The binder covers a largely hydrophobic surface on a SnoaL-like domain-containing protein from Pseudonocardiaceae. Helices, strands and loops supply aromatic and aliphatic side chains, with polar and charged residues alongside. The binder is a 90-residue minibinder that meets this surface mainly through its first two helices. All structures and binding outcomes here are computed, and none has been tested experimentally.

Target sequence: MTATPETWIGRYYELCGAKDIDRAMEFWAPEGVLRFANFDPLVGRELIHSTLSELVNSWVKETHTLLNLWELTGGLVAFEMDVAFDRHDGQHVSVPGAAVCRVDGERFLEQRIYVDMAPVFAATAGV

Starting binder sequence: SAINYTIDYLAKLEGLAKKSPQAVMTILFEFAIMMLESLLELYSDDPEAAELIEEIIEDFEESKNSKDPEEKQRVAREAKERLEELRARQ

Modelled complex:
Amino acid sequence: MTATPETWIGRYYELCGAKDIDRAMEFWAPEGVLRFANFDPLVGRELIHSTLSELVNSWVKETHTLLNLWELTGGLVAFEMDVAFDRHDGQHVSVPGAAVCRVDGERFLEQRIYVDMAPVFAATAGV
Amino acid sequence: SAINYTIDYLAKLEGLAKKSPQAVMTILFEFAIMMLESLLELYSDDPEAAELIEEIIEDFEESKNSKDPEEKQRVAREAKERLEELRARQ
């Protein structure tokens, strides 16, 4: 018995926000592909694991709010989210994002995330 | 401050360059470019500083896909040092 996509994808992002990447990897197929922003695809759960584990150290905290989610045929899921970042310089930044995924059970086969990370890394005059 | 935040990030990259997989460092270099482009806009009224930051951005663009960790480390270290000098002049 599988949870709905809204439920298990929400749980996945909660783990990512808590920087619990070890447990988050349970939601990836072994040969899954993560296409994050404009970067080259991360092919395979092992590479996704090592990359996300380091990437989450770029900020103090991130919080995902899953907004709209659409289930399509063929294991396709699309959704929108807001992602809030607490930065190491004390600033708080939120950006919108969207994703299109191919899923099987409670696992991503592919996840393509559309997000502009530039505001998250913008250098600004002091806090 | 913006320049302190940028310097701290570059120091992190210098420390990670020989320890992290190249795919990770490529992404972190892309993040650095985003940060440096934003920093550049803050120095738009200082042509000497702007040119320095533009040169740093070019160095990151040229090295982000390098498979040589020593090159990435050198680029991050030199950028950090140049921004530290810029900060000291302000």

## Step 1: L16N and F31H

Binder Leu16, in helix 1, rests against target Glu54, while Phe31, in helix 2, sits among target Phe39, Leu55, Met117 and Phe121. Changing both gives a large predicted loss, and the variant cannot be placed reliably. A polar histidine probably suits this hydrophobic cluster poorly, though either change could be responsible.

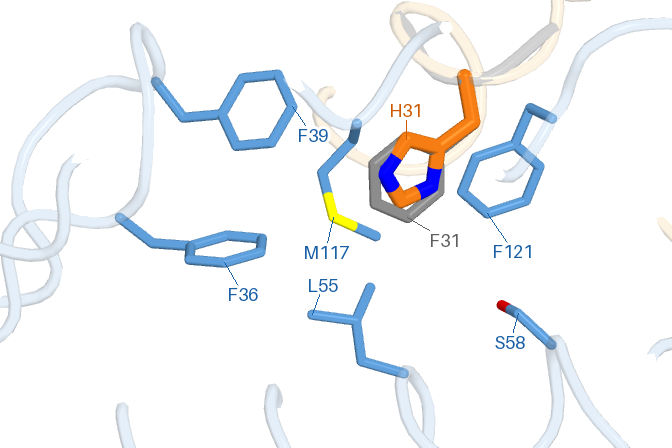
F31H, with the variant overlaid on the earlier pose, near target Phe36, Phe39, Leu55, Ser58, Met117 and Phe121 (old side chain gray, new one orange, target residues blue). Dashes in these pictures mark polar contacts in a single prediction; some don't hold up in repeat predictions, and the text doesn't count them.

## Step 2: E30P and S38V

In helix 2, binder Glu30 lies against target Phe39, and Ser38 touches Ala122 and Ala123, hydrogen-bonding to the latter's backbone. Computed binding falls sharply, leaving no dependable pose. Proline may disrupt the helix and valine lacks serine's hydroxyl, but their effects cannot be separated.

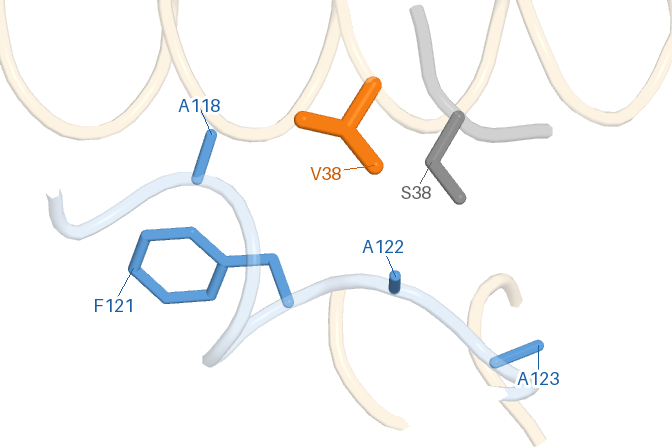
S38V beside target Ala118, Phe121, Ala122 and Ala123.

## Step 3: M34L

Binder Met34, in helix 2, contacts target Met117 and Ala118. The leucine variant is a poorer predicted binder. It keeps the same partners, so the contacts do not explain the loss; the flexible methionine may simply fit better.

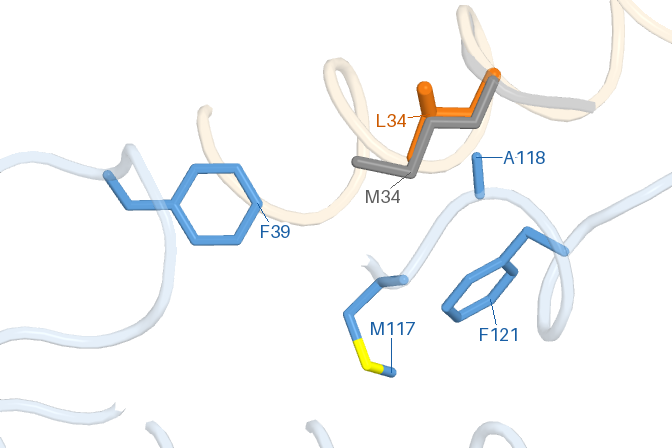
M34L with target Phe39, Met117, Ala118 and Phe121.

## Step 4: Y5M

Binder Tyr5, in helix 1, lies against target Arg87 and Asp89. With methionine, predicted binding is about the same, and Tyr5 stays. Methionine reaches both partners, suggesting that an aromatic ring is not essential here.

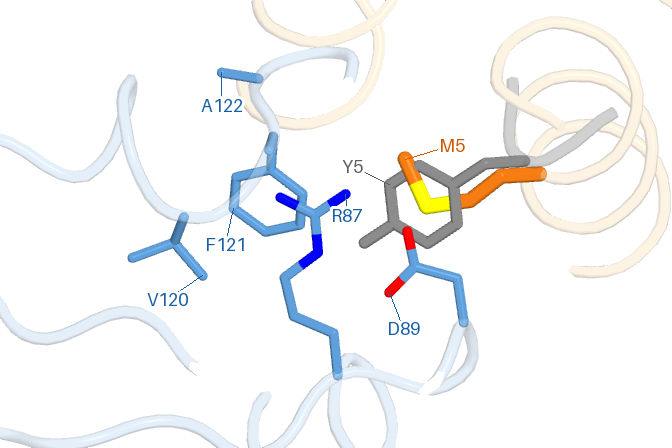
Y5M near target Arg87, Asp89, Val120, Phe121 and Ala122.

## Step 5: Y5N and L16I

These changes replace binder Tyr5, against target Arg87 and Asp89, and Leu16, against Glu54. Together they are predicted to weaken binding. Asn5 hydrogen-bonds to Asp89 but leaves Arg87, and Ile16 only grazes Glu54. Reduced packing at either site may outweigh the new bond.

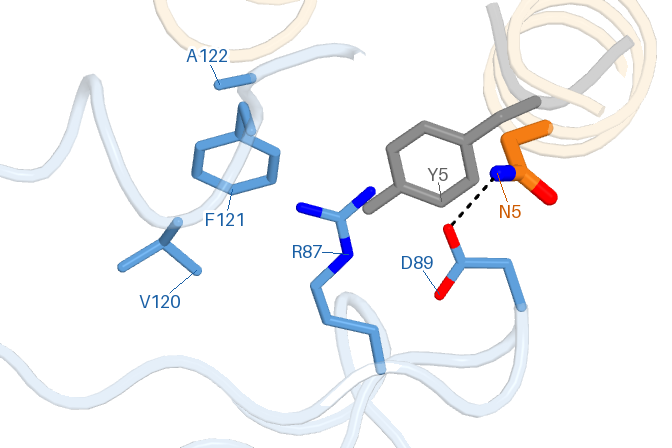
Y5N near target Arg87, Asp89, Val120, Phe121 and Ala122.

## Step 6: S1A and I27L

Binder Ser1, at the chain's start, brushes target Thr124, and Ile27, in helix 2, contacts Phe39 and Leu55. Computed binding goes down. Ala1 has no stable partner, and Leu27 keeps Phe39 but loses Leu55. Binder Ala2 also loses its backbone hydrogen bond to Thr124. Isoleucine's branching may fit better, although neither change is tested alone.

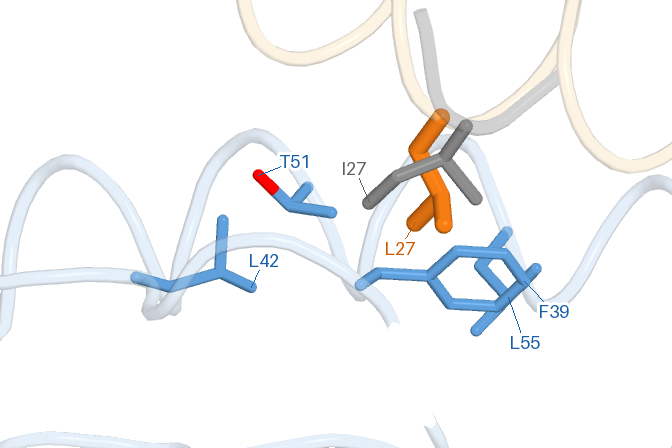
I27L among target Phe39, Leu42, Thr51 and Leu55.

## Step 7: K12R

Binder Lys12, in helix 1, hydrogen-bonds to the backbone of target Asn57. Arginine brings a large predicted gain, and this variant becomes the best design so far. Arg12 forms a salt bridge with target Glu54, hydrogen-bonds to the Glu54 backbone and to Ser58, and lies against Asn57. Its broad, charged guanidinium group probably engages this polar patch more fully than lysine's amine can.

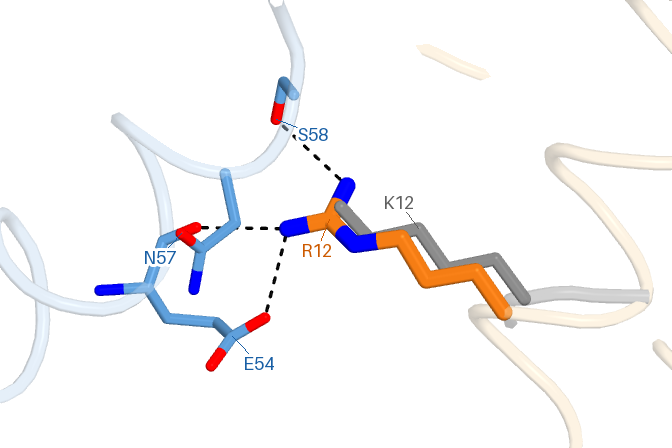
K12R facing target Glu54, Asn57 and Ser58.

## Step 8: R12Y and M35I

Binder Arg12 engages target Glu54, Asn57 and Ser58, and Met35, in helix 2, touches Phe121. Replacing both yields a poorer predicted binder than the K12R design. Tyr12 hydrogen-bonds to Glu54 and still touches Asn57, but gives up the salt bridge and the bond to Ser58. The missing charge plausibly matters, though Ile35, still against Phe121, may contribute.

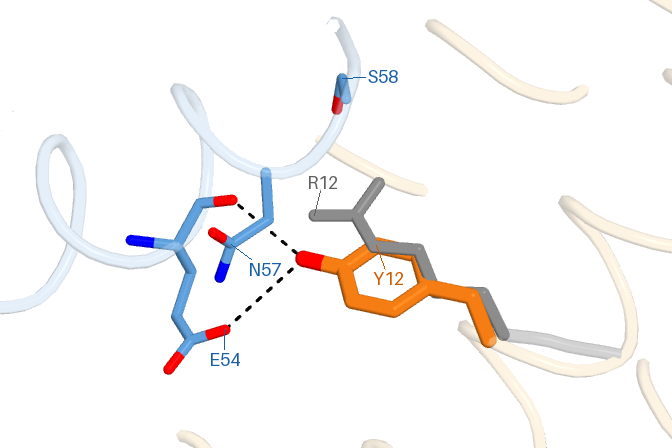
R12Y facing target Glu54, Asn57 and Ser58.

## Step 9: M35V

Here binder Met35, against target Phe121, changes alone. The result is a predicted loss. Valine still touches Phe121, but binder Phe31 loses contact with target Leu55, and binder Leu42 with target Ala123. A shorter, beta-branched side chain may seat the helix less well, which would also fit the isoleucine result.

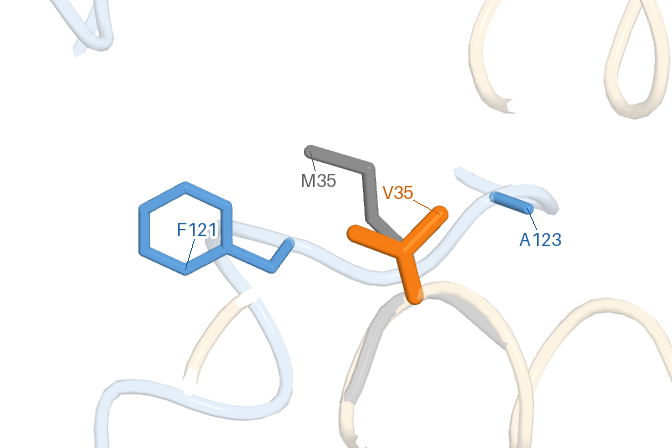
M35V beside target Phe121 and Ala123.

## Step 10: P21N and F31W

Binder Pro21, in the loop before helix 2, grazes target Ser50. Phe31 by now contacts target Phe36, Phe39, Leu55, Met117 and Phe121. The pair is predicted to strengthen binding, and both changes join K12R in the best design so far.

Asn21 hydrogen-bonds to target Ser50 and Thr51. Trp31 trades Phe39 for Trp59 and keeps the other partners, while binder Tyr9 regains a contact with target Phe121 that was lost in step 7. The larger ring may fill the hydrophobic cluster better and the amide may secure the loop, but neither can be credited alone.

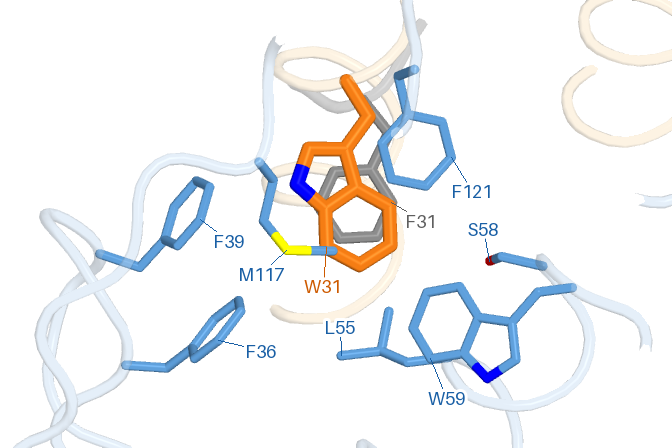
F31W among target Phe36, Phe39, Leu55, Ser58, Trp59, Met117 and Phe121.

## Step 11: E30F

Binder Glu30 rests against target Phe39. Phenylalanine leaves computed binding essentially level, so Glu30 is retained. The ring also touches Phe39, while binder Met34 loses target Met117. Added hydrophobic surface here appears to offer no net benefit.

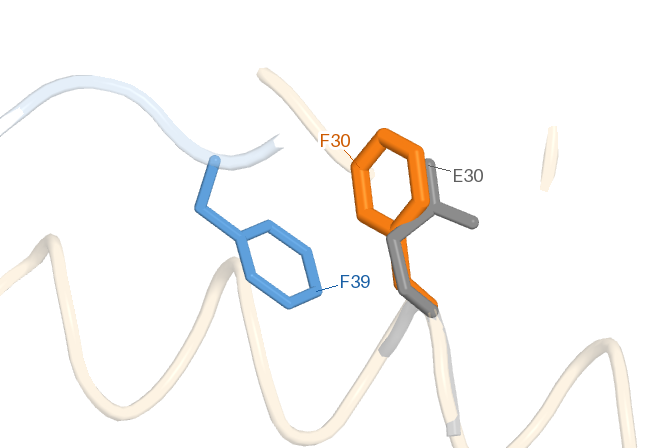
E30F next to target Phe39.

## Step 12: Y9V

Binder Tyr9, in helix 1, contacts target Phe121. With valine, computed binding goes down. Val9 makes no lasting contact with the target, probably because it is too short to reach Phe121.

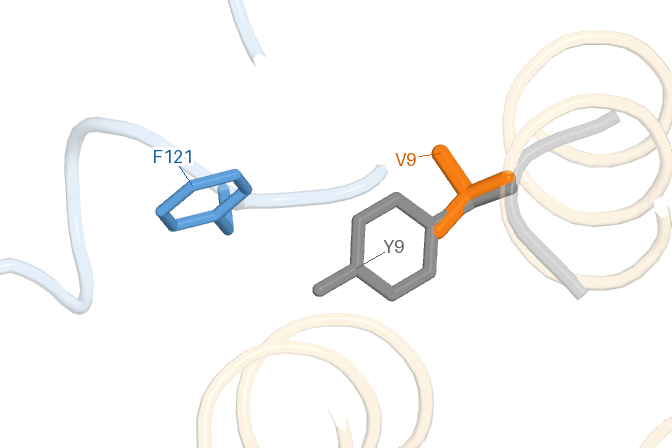
Y9V next to target Phe121.

## Step 13: Y5F

This change removes the hydroxyl from binder Tyr5, which lies against target Arg87 and Asp89. Predicted binding holds roughly steady, and the change is not adopted. Phe5 keeps both partners, so the hydroxyl seems dispensable.

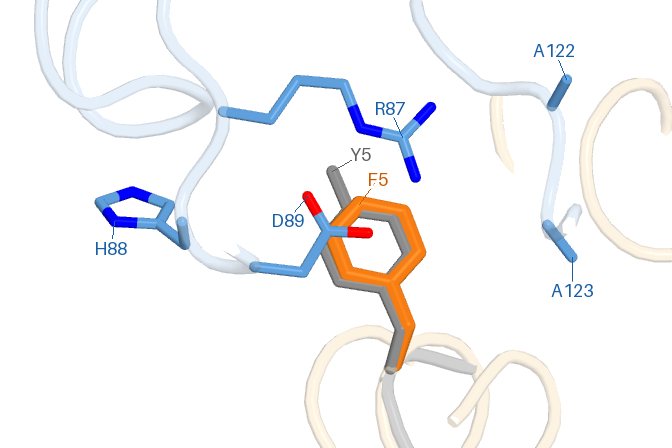
Y5F near target Arg87, His88, Asp89, Ala122 and Ala123.

## Step 14: Y5W and W31Q

Binder Tyr5 contacts target Arg87 and Asp89, and Trp31 sits among Phe36, Leu55, Trp59, Met117 and Phe121. The combination gives a predicted loss. Trp5 extends its contacts to target His88, Phe121 and Ala123, but Gln31 keeps only Phe121, and binder Ile27 and Leu28 lose target Leu55. Vacating the hydrophobic cluster is the likelier cause, though the effect of Trp5 alone is unknown.

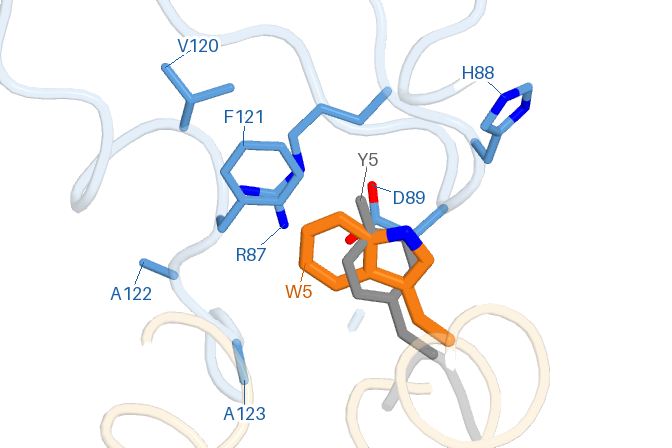
Y5W near target Arg87, His88, Asp89, Val120, Phe121, Ala122 and Ala123.

## Step 15: Y5Q

Glutamine replaces binder Tyr5, the partner of target Arg87 and Asp89. The variant is a much poorer predicted binder. Gln5 only skims target His88 and Asp89, while binder Tyr9 loses Phe121 and Arg12 loses Ser58. Since methionine and phenylalanine are tolerated, nonpolar bulk here may help hold helix 1 in place.

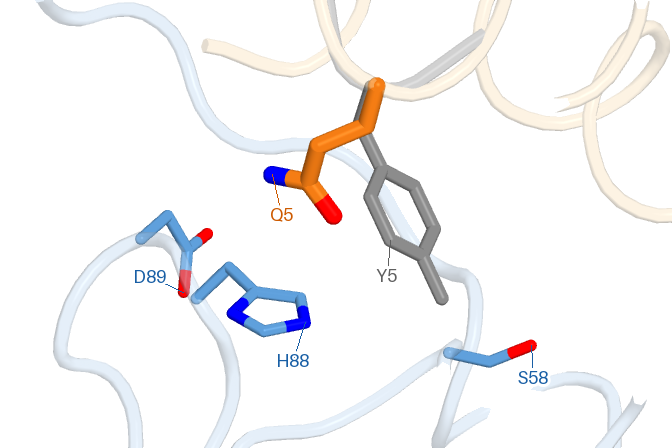
Y5Q, with the old binder overlaid on the new pose, near target Ser58, His88 and Asp89.

## Step 16: Y5K

Lysine takes the place of binder Tyr5 against target Arg87 and Asp89. It is predicted to weaken binding greatly, and no trustworthy pose emerges. Although lysine could in principle pair with Asp89, it may be repelled by Arg87 and provide too little nonpolar packing.

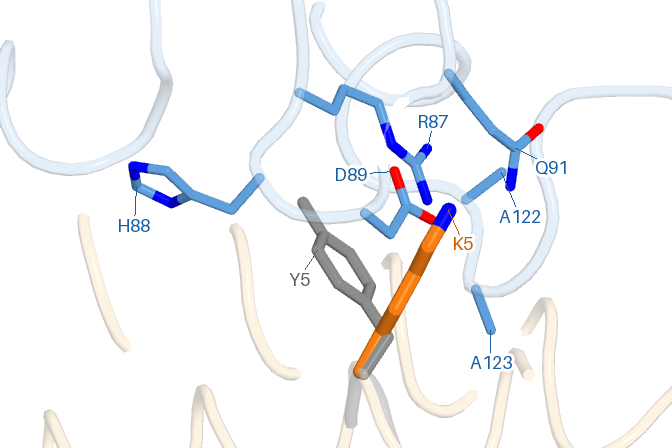
Y5K, with the variant overlaid on the earlier pose, near target Arg87, His88, Asp89, Gln91, Ala122 and Ala123.

## What the predictions favor

The best design overall comes from step 10 and carries K12R, P21N and F31W. It is a far better predicted binder than the starting design, with a confidently modelled interface.

Final binder sequence: SAINYTIDYLARLEGLAKKSNQAVMTILFEWAIMMLESLLELYSDDPEAAELIEEIIEDFEESKNSKDPEEKQRVAREAKERLEELRARQ

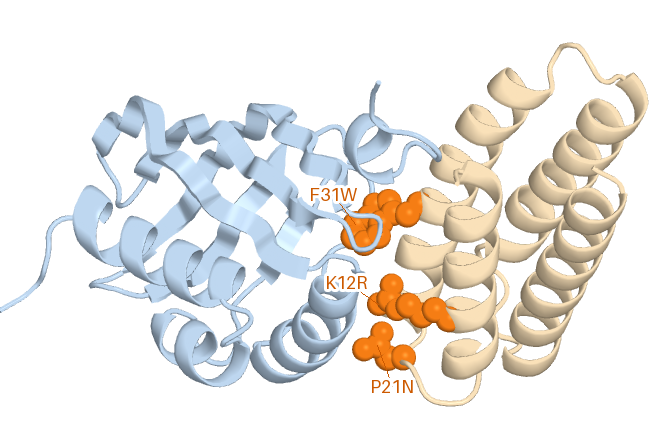
The final complex, with the target pale blue, the binder pale orange and the side chains that differ from the start as orange spheres.

The predictions favor a large aromatic residue at binder position 31, where tryptophan meets target Phe36, Leu55, Trp59, Met117 and Phe121. Around it, they favor keeping Met34 against target Met117 and Ala118, Met35 and Tyr9 against Phe121, and, less certainly, Ile27 against Phe39 and Leu55.

On the polar side, the clearest predicted gain comes from arginine at binder position 12, facing target Glu54, Asn57 and Ser58. Asparagine at 21 complements target Ser50 and Thr51, although its benefit is seen only together with Trp31. Binder position 5 needs a sizeable, mostly nonpolar side chain despite its charged partners, Arg87 and Asp89: tyrosine, phenylalanine and methionine serve about equally.

The predictions argue against glutamine or lysine at position 5, valine at 9 or 35, and leucine at 34. Paired changes also cast doubt on polar residues at 31 and proline at 30.